# A helical minibinder against a dual specificity protein phosphatase

The target is a dual specificity protein phosphatase from Clupeocephala.

Target sequence: MSKVSTTTTVQEGCGSSSDTPSVKDLVKILFGGKRFGNPVDEVWTNLFIGDMSVANDRYSIWKLGITHVLNAAHGRQHCLGSHAFYGSTVDYHGVPAEDSPSFDISLYFYSSADYIQDALNTADARILVHCAVGVSRSASLVLAYLMIHHHYSLLDAITKVKEHRWIFPNTGFLKQLRALDKKLHTKKQEKK

Starting minibinder: SEEARERVARELRIVDQILHAYQSRMIAILVAGPDGNYDQKKEAAFADEERRAKAQLDEMDANQ

Here is the predicted structure of the unmutated complex.
């Protein structure tokens, strides 16, 4: 893991200290812009968001050079991933998230963020983070990763990912991401 | 105010209903797996759900 947050009182560089946008404001932003996306898109260097058609197709995984899979819909209908499915050539991590506003995906924010960071710190690693459609559960975990390990505000993380793929976490996940954003802003103002 | 919070809650439920419908349509498309029709079906699903969501959100904003 790269140790990027070593400042004594504030995050390094020009971190945003703006108030966290409301869920309604985030909804307006996420509806904005073009609706685009392939079955899989690279949204950050060596980090991909994709749908079940790519994740369930071992040939596509091989062709893309994917070395790590984070399945945000582990054990859910239509998502076939498991340690057995990918075997020993692809590292696998499953998160059993439901795409429902009542599901507490925040329980998996830190463990998923650490998994993504560990994968990306591995030489030649390329990681796919996916769910069934690749717009809500997987997007939420990727946004949390950018916020936790690269110190993006929620708004900046959304803006960065939107450059590469249309995403739309459900409104419950947006509330949970807002809570994370507020927590990380407060924590960054404290000494290490 | 309590009335404002209740209005926002109703708006967000409508957004989630439309997102659920969109995702259900996309899952059906992905399960069916037709090669040549995927992009067309995905584009239709986007357009339909985007129009519904935008119309509902605009209608709510007009009642403010």
């Amino acid at each position: 893991m790269s140790k990027v947050s070593t400042t004594t009182t504030v995050q390094e560089g020009c971190g945003s200290s703006s108030d966290t946008p409301s869920v309604k404001d985030l909804v307006k932003i996420l509806f904005g812009g073009k609706r685009f996306g392939n079955p899989v898109d690279e949204v950050w260097t060596n980090l991909f968001i994709g749908d079940m058609s790519v994740a369930n197709d071992r040939y596509s995984i091989w062709k893309l050079g994917i070395t790590h899979v984070l399945n945000a819909a582990h054990g859910r209908q239509h998502c076939l991933g498991s340690h057995a499915f990918y075997g020993s050539t692809v590292d696998y991590h499953g998160v059993p998230a439901e795409d429902s506003p009542s599901f507490d995906i925040s329980l998996y924010f830190y463990s998923s963020a650490d998994y993504i960071q560990d994968a990306l710190n591995t030489a030649d690693a390329r990681i796919l983070v996916h769910c069934a459609v690749g717009v809500s559960r997987s997007a939420s975990l990727v946004l949390a990763y950018l916020m936790i390990h690269h110190h993006y505000s929620l708004l900046d993380a959304i803006t960065k990912v939107k450059e590469h793929r249309w995403i739309f976490p459900n409104t419950g996940f947006l509330k949970q991401l807002r809570a994370l954003d507020k927590k990380l802003h407060t924590k960054k103002q404290e000494k290490k | 105010s309590e009335e404002a919070r209740e209005r926002v809650a109703r708006e967000l439920r409508i957004v989630d209903q439309i997102l659920h419908a969109y995702q259900s349509r996309m899952i059906a498309i992905l399960v069916a797996g037709p090669d040549g029709n995927y992009d067309q079906k995905k584009e239709a699903a986007f357009a339909d759900e985007e129009r519904r969501a935008k119309a509902q959100l605009d209608e709510m904003d007009a009642n403010q």

Every structure and every effect on binding described here is predicted by computation rather than measured.

## The surface around target Lys24, Val27 and Phe31

The first design carries E11L and ranks about level with the starting binder, which serves as the baseline. Glu11, on the binder's first helix, forms a salt bridge with target Lys24, whereas leucine finds no lasting partner. Elsewhere, binder Tyr22 reaches target Arg35 and binder Lys54 reaches target Phe31, while binder Phe46 leaves target Trp166. The salt bridge appears dispensable in this setting, and the baseline stays.

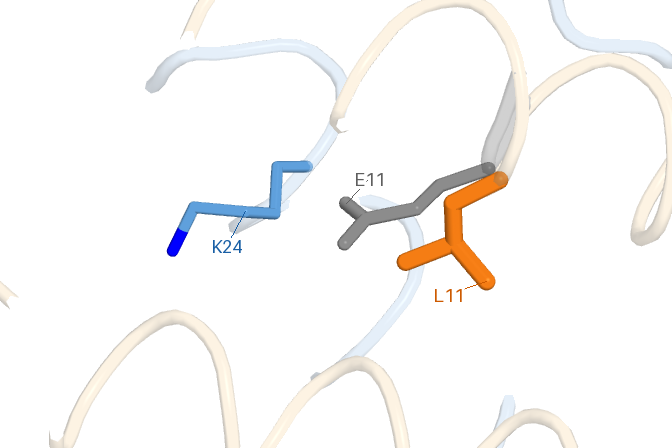
E11L beside target Lys24, with the old side chain in gray, the new one in orange and target residues in blue. Each close-up shows one of several predicted models, with close polar atoms joined by dashes; only those that persist from model to model count as bonds in the text.

With V15N, predicted affinity is far lower. Val15, one turn along the same helix, rests against target Val27, Phe168 and Thr171, and with asparagine the model cannot place the binder reliably. A polar amide probably pays to shed its water in this largely nonpolar patch without gaining hydrogen bonds in return.

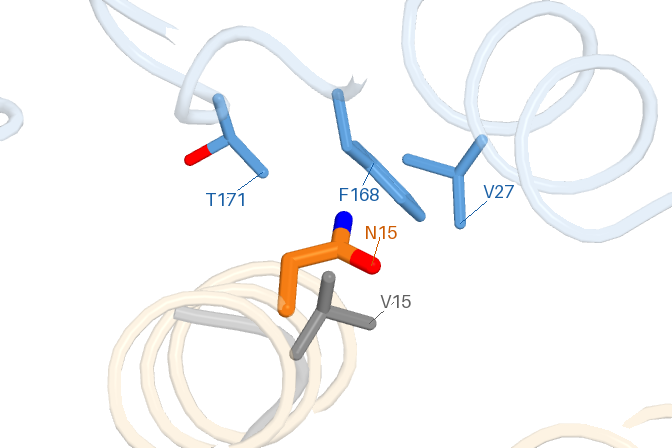
V15N laid onto the baseline pose, with target Val27, Phe168 and Thr171.

On the second helix, A53N is predicted to be neutral and is not kept. Asparagine touches target Phe31 just as alanine does, although binder Phe46 loses contact with target Arg35. There seems to be room here for a modestly larger, polar side chain.

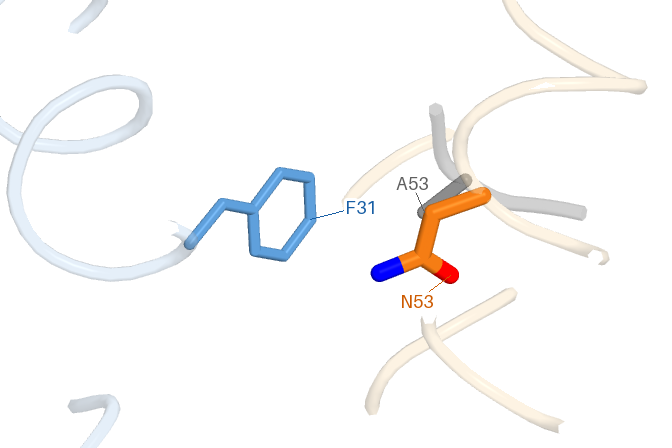
A53N next to target Phe31.

The E11Q design is much less likely to bind, by the model. Glutamine keeps the shape of Glu11 without the charge that pairs with target Lys24, and no dependable arrangement of the complex emerges. The missing charge is not a sufficient explanation, since leucine lacks it too and is tolerated.

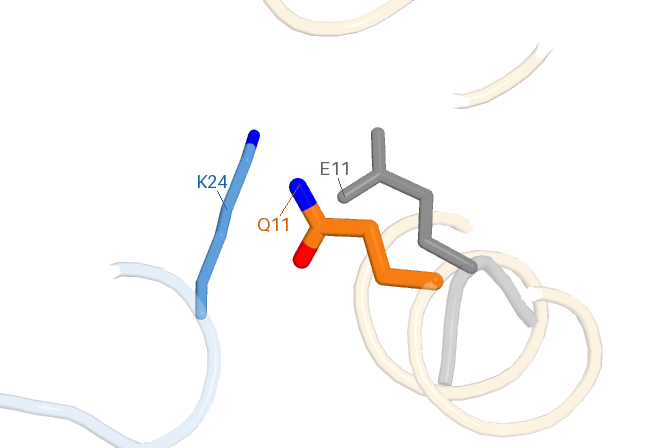
E11Q overlaid on the baseline pose near target Lys24.

V8E ranks lower than the baseline. Neither valine nor glutamate at this early position in the first helix holds a contact with the target, yet the binder shifts. Its Leu12 leaves target Val23 and Thr171, and its Val15 leaves target Val27. Binder Leu19 picks up Val27 and Thr171 instead, and binder Tyr22 meets target Phe31. The cost is presumably indirect, arising from a less favorable seating of the helix.

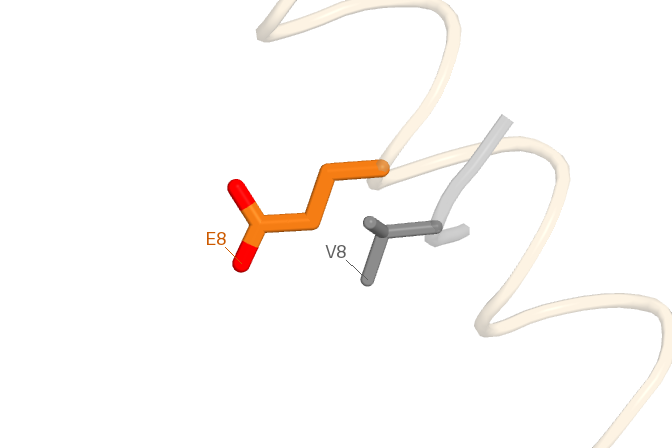
V8E with the old binder laid onto the new pose, where no target residue is near enough to draw.

By the score, E11H is far inferior. Histidine replaces the glutamate facing target Lys24 with a polar, mostly uncharged ring, and the binder's placement becomes uncertain. As with glutamine, the contacts do not reveal why this is so much more costly than leucine.

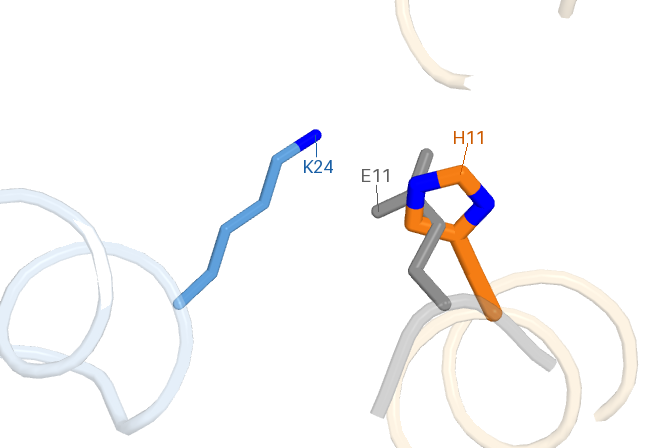
E11H superimposed on the baseline pose, with target Lys24.

The swap V15P is predicted to be strongly deleterious. Valine's fit against target Val27, Phe168 and Thr171 gives way to a complex that the model cannot settle. Proline lacks the backbone NH needed for helical hydrogen bonding and may bend the helix. Both swaps at this position suggest a need for a nonpolar side chain on a regular helix.

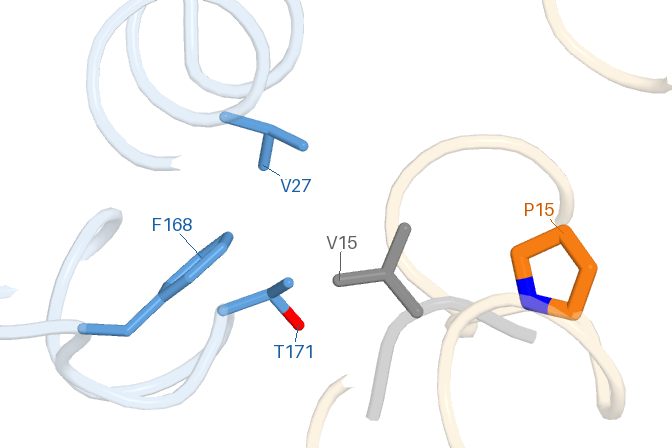
V15P placed on the baseline pose among target Val27, Phe168 and Thr171.

## The surface around target Met52, Trp166 and Phe168

L30E ranks far below the baseline. Leu30, near the end of the first helix, lies against target Asp51 and Met52, and the glutamate design has no trustworthy binding position. The swap removes a hydrophobic partner for the methionine and brings a negative charge close to the aspartate, either of which could account for the loss.

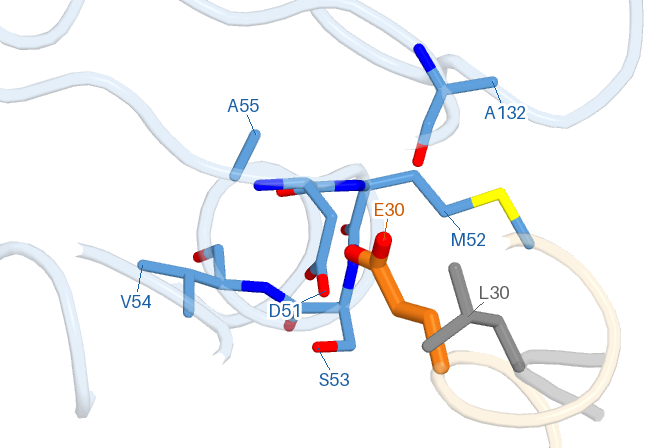
L30E laid onto the baseline pose, with target Asp51, Met52, Ala132 and nearby residues.

Predicted affinity is much higher with Y22F. Tyr22, in the middle of the first helix, contacts target Trp166, and phenylalanine keeps that contact while adding target Arg35. Binder Ile18 also gains target Phe31, while binder Phe46 loses Arg35 and Trp166. The two side chains differ only by a hydroxyl, so a plausible reading is that the plain ring settles in more easily with no polar group to accommodate. This design becomes the baseline.

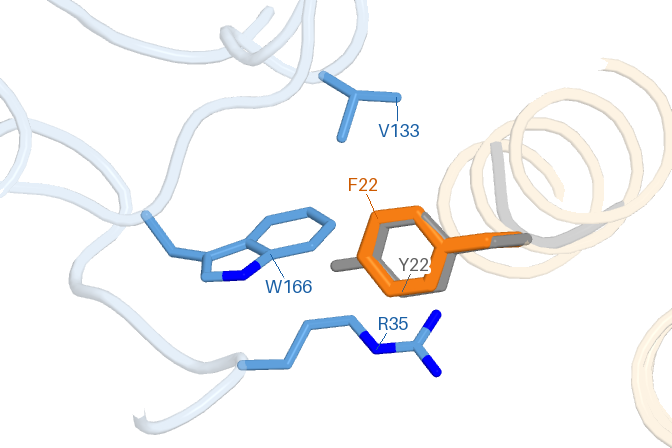
Y22F with target Arg35, Val133 and Trp166.

Added to that baseline, A53M makes the binder far less likely to bind, by the model. Ala53 has no persistent target contact in the Phe22 background. Methionine reaches target Val27, Phe31 and Phe168, but the binder adopts a different pose. Since the shorter asparagine was tolerated in the starting binder, the long side chain may be too much for the available space. New hydrophobic contacts need not help if they come with a rearranged interface.

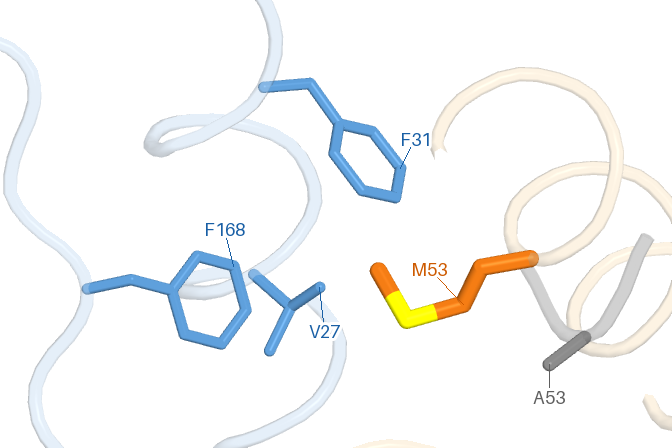
A53M near target Val27, Phe31 and Phe168, with the old binder laid onto the new pose.

E49F is predicted to be beneficial. Glu49, on the second helix, has no stable target partner, whereas phenylalanine lies against target Trp166 and Phe168. Binder Phe22 and Met26 gain target Phe36, and binder Glu43 forms a salt bridge with target Arg35. In exchange, Phe22 leaves Arg35 and binder Ile18 leaves target Phe31. The new ring probably helps by covering an aromatic surface that glutamate suits poorly. The baseline now carries both Y22F and E49F.

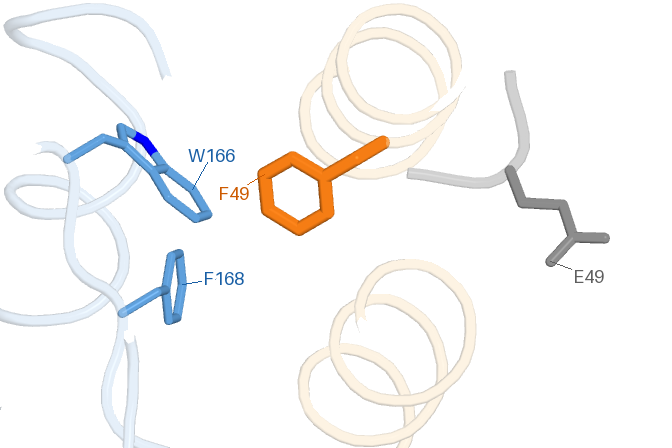
E49F against target Trp166 and Phe168, with the old binder laid onto the new pose.

## The charged residues Lys24 and Arg35 on the target

The E11Y design ranks about the same as this baseline and is not carried forward. Tyrosine gives up the salt bridge and only grazes target Lys24 and Val27. Binder Val8 gains contact with Lys24, while binder Val15 loses Val27 and binder Met60 loses its backbone hydrogen bond to Lys24. Position 11 thus accepts leucine or tyrosine but not glutamine or histidine, a pattern that charge alone cannot explain.

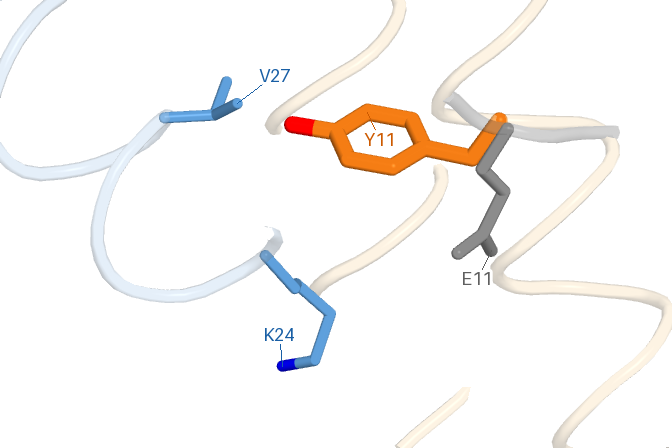
E11Y beside target Lys24 and Val27.

With E43L, the design is markedly inferior by the score. Glu43, on the second helix, pairs with target Arg35, but leucine makes no sustained contact and the binder shifts. The salt bridge between binder Glu11 and target Lys24 also disappears, as does the contact between binder Gln23 and target Val135. These distant losses suggest that Glu43 helps hold the whole binder in position.

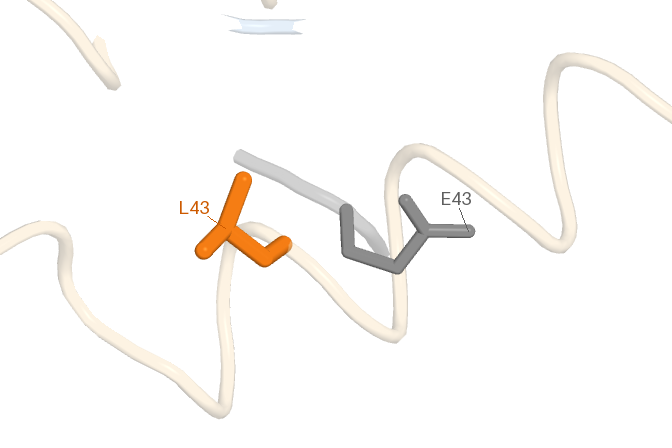
E43L with the old binder laid onto the new pose and no target residue within drawing distance.

Predicted affinity is essentially unchanged by M60W, so methionine stays. Met60, near the end of the second helix, touches target Lys24 and hydrogen-bonds to it through the backbone. Tryptophan spreads across target Lys24, Val27 and Lys28 without that bond. Binder Val15 gains target Phe31, but binder Asp61 loses its salt bridge to Lys28. The broader nonpolar contact may simply offset the lost polar interactions.

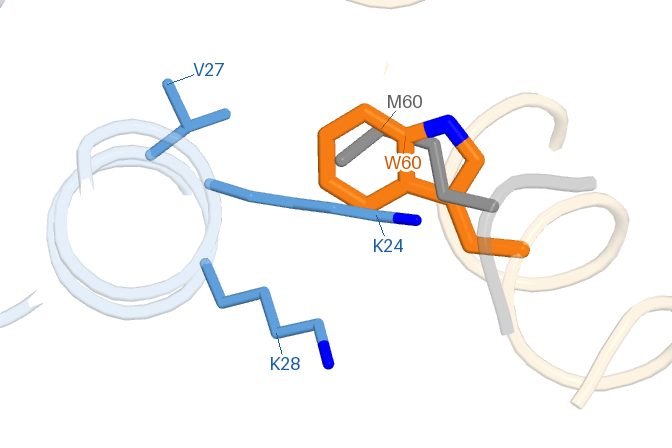
M60W with target Lys24, Val27 and Lys28.

For E50F, the ranking is far lower. Glu50 forms a salt bridge with target Arg35, and with phenylalanine the model finds no convincing way to seat the binder. The same substitution helps at neighboring position 49, probably because that ring meets aromatic residues, whereas this one replaces the charged partner of an arginine.

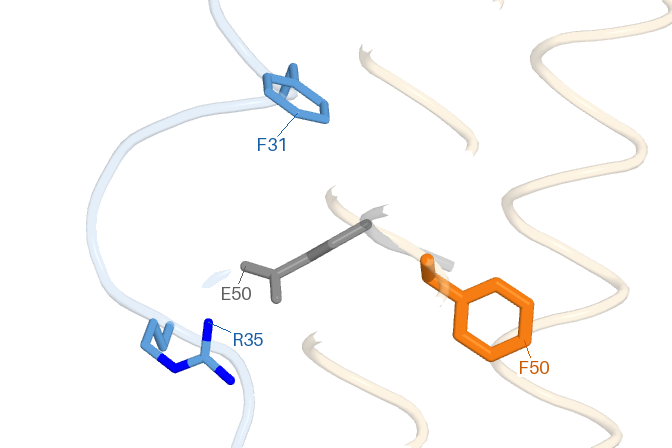
E50F overlaid on the baseline pose, with target Phe31 and Arg35.

## What the target asks of a binder

The best design overall combines Y22F and E49F and ranks far above the starting binder, with a confidently modelled interface.

Final sequence: SEEARERVARELRIVDQILHAFQSRMIAILVAGPDGNYDQKKEAAFADFERRAKAQLDEMDANQ

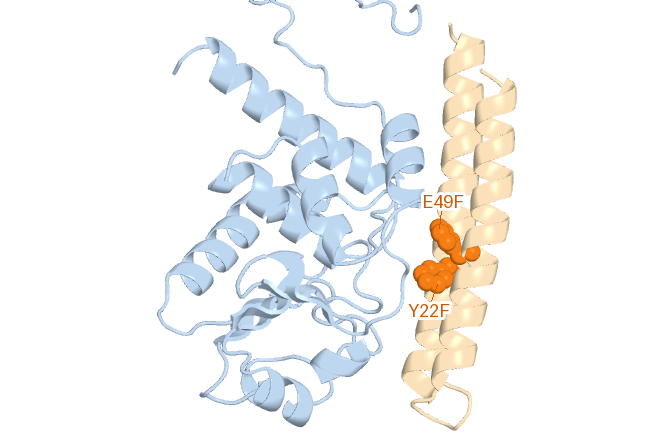
The whole final complex, with the target in pale blue, the binder in pale orange and the side chains changed by Y22F and E49F as orange spheres.

The predictions favor a nonpolar face along the binder's first helix, with valine at 15 against target Val27, Phe168 and Thr171, and leucine at 30 against target Met52. They favor phenylalanine at both 22 and 49, covering the aromatic patch of target Phe36, Trp166 and Phe168. Next to that patch, they favor glutamates at 43 and 50 to pair with target Arg35.

Binder Leu12, Leu19, Met26, Ile27 and Phe46 add nonpolar contact, while binder Asp16 and Gln23 hydrogen-bond to target Thr171 and Asp99, respectively. None of these is varied, so their individual importance is untested.

Position 60 accepts tryptophan and position 11 accepts leucine or tyrosine, without predicted gain. Position 53 appears to need a small side chain. The predictions argue against asparagine or proline at 15, glutamate at 8 or 30, glutamine or histidine at 11, methionine at 53, and hydrophobic replacements for the glutamates that meet target Arg35.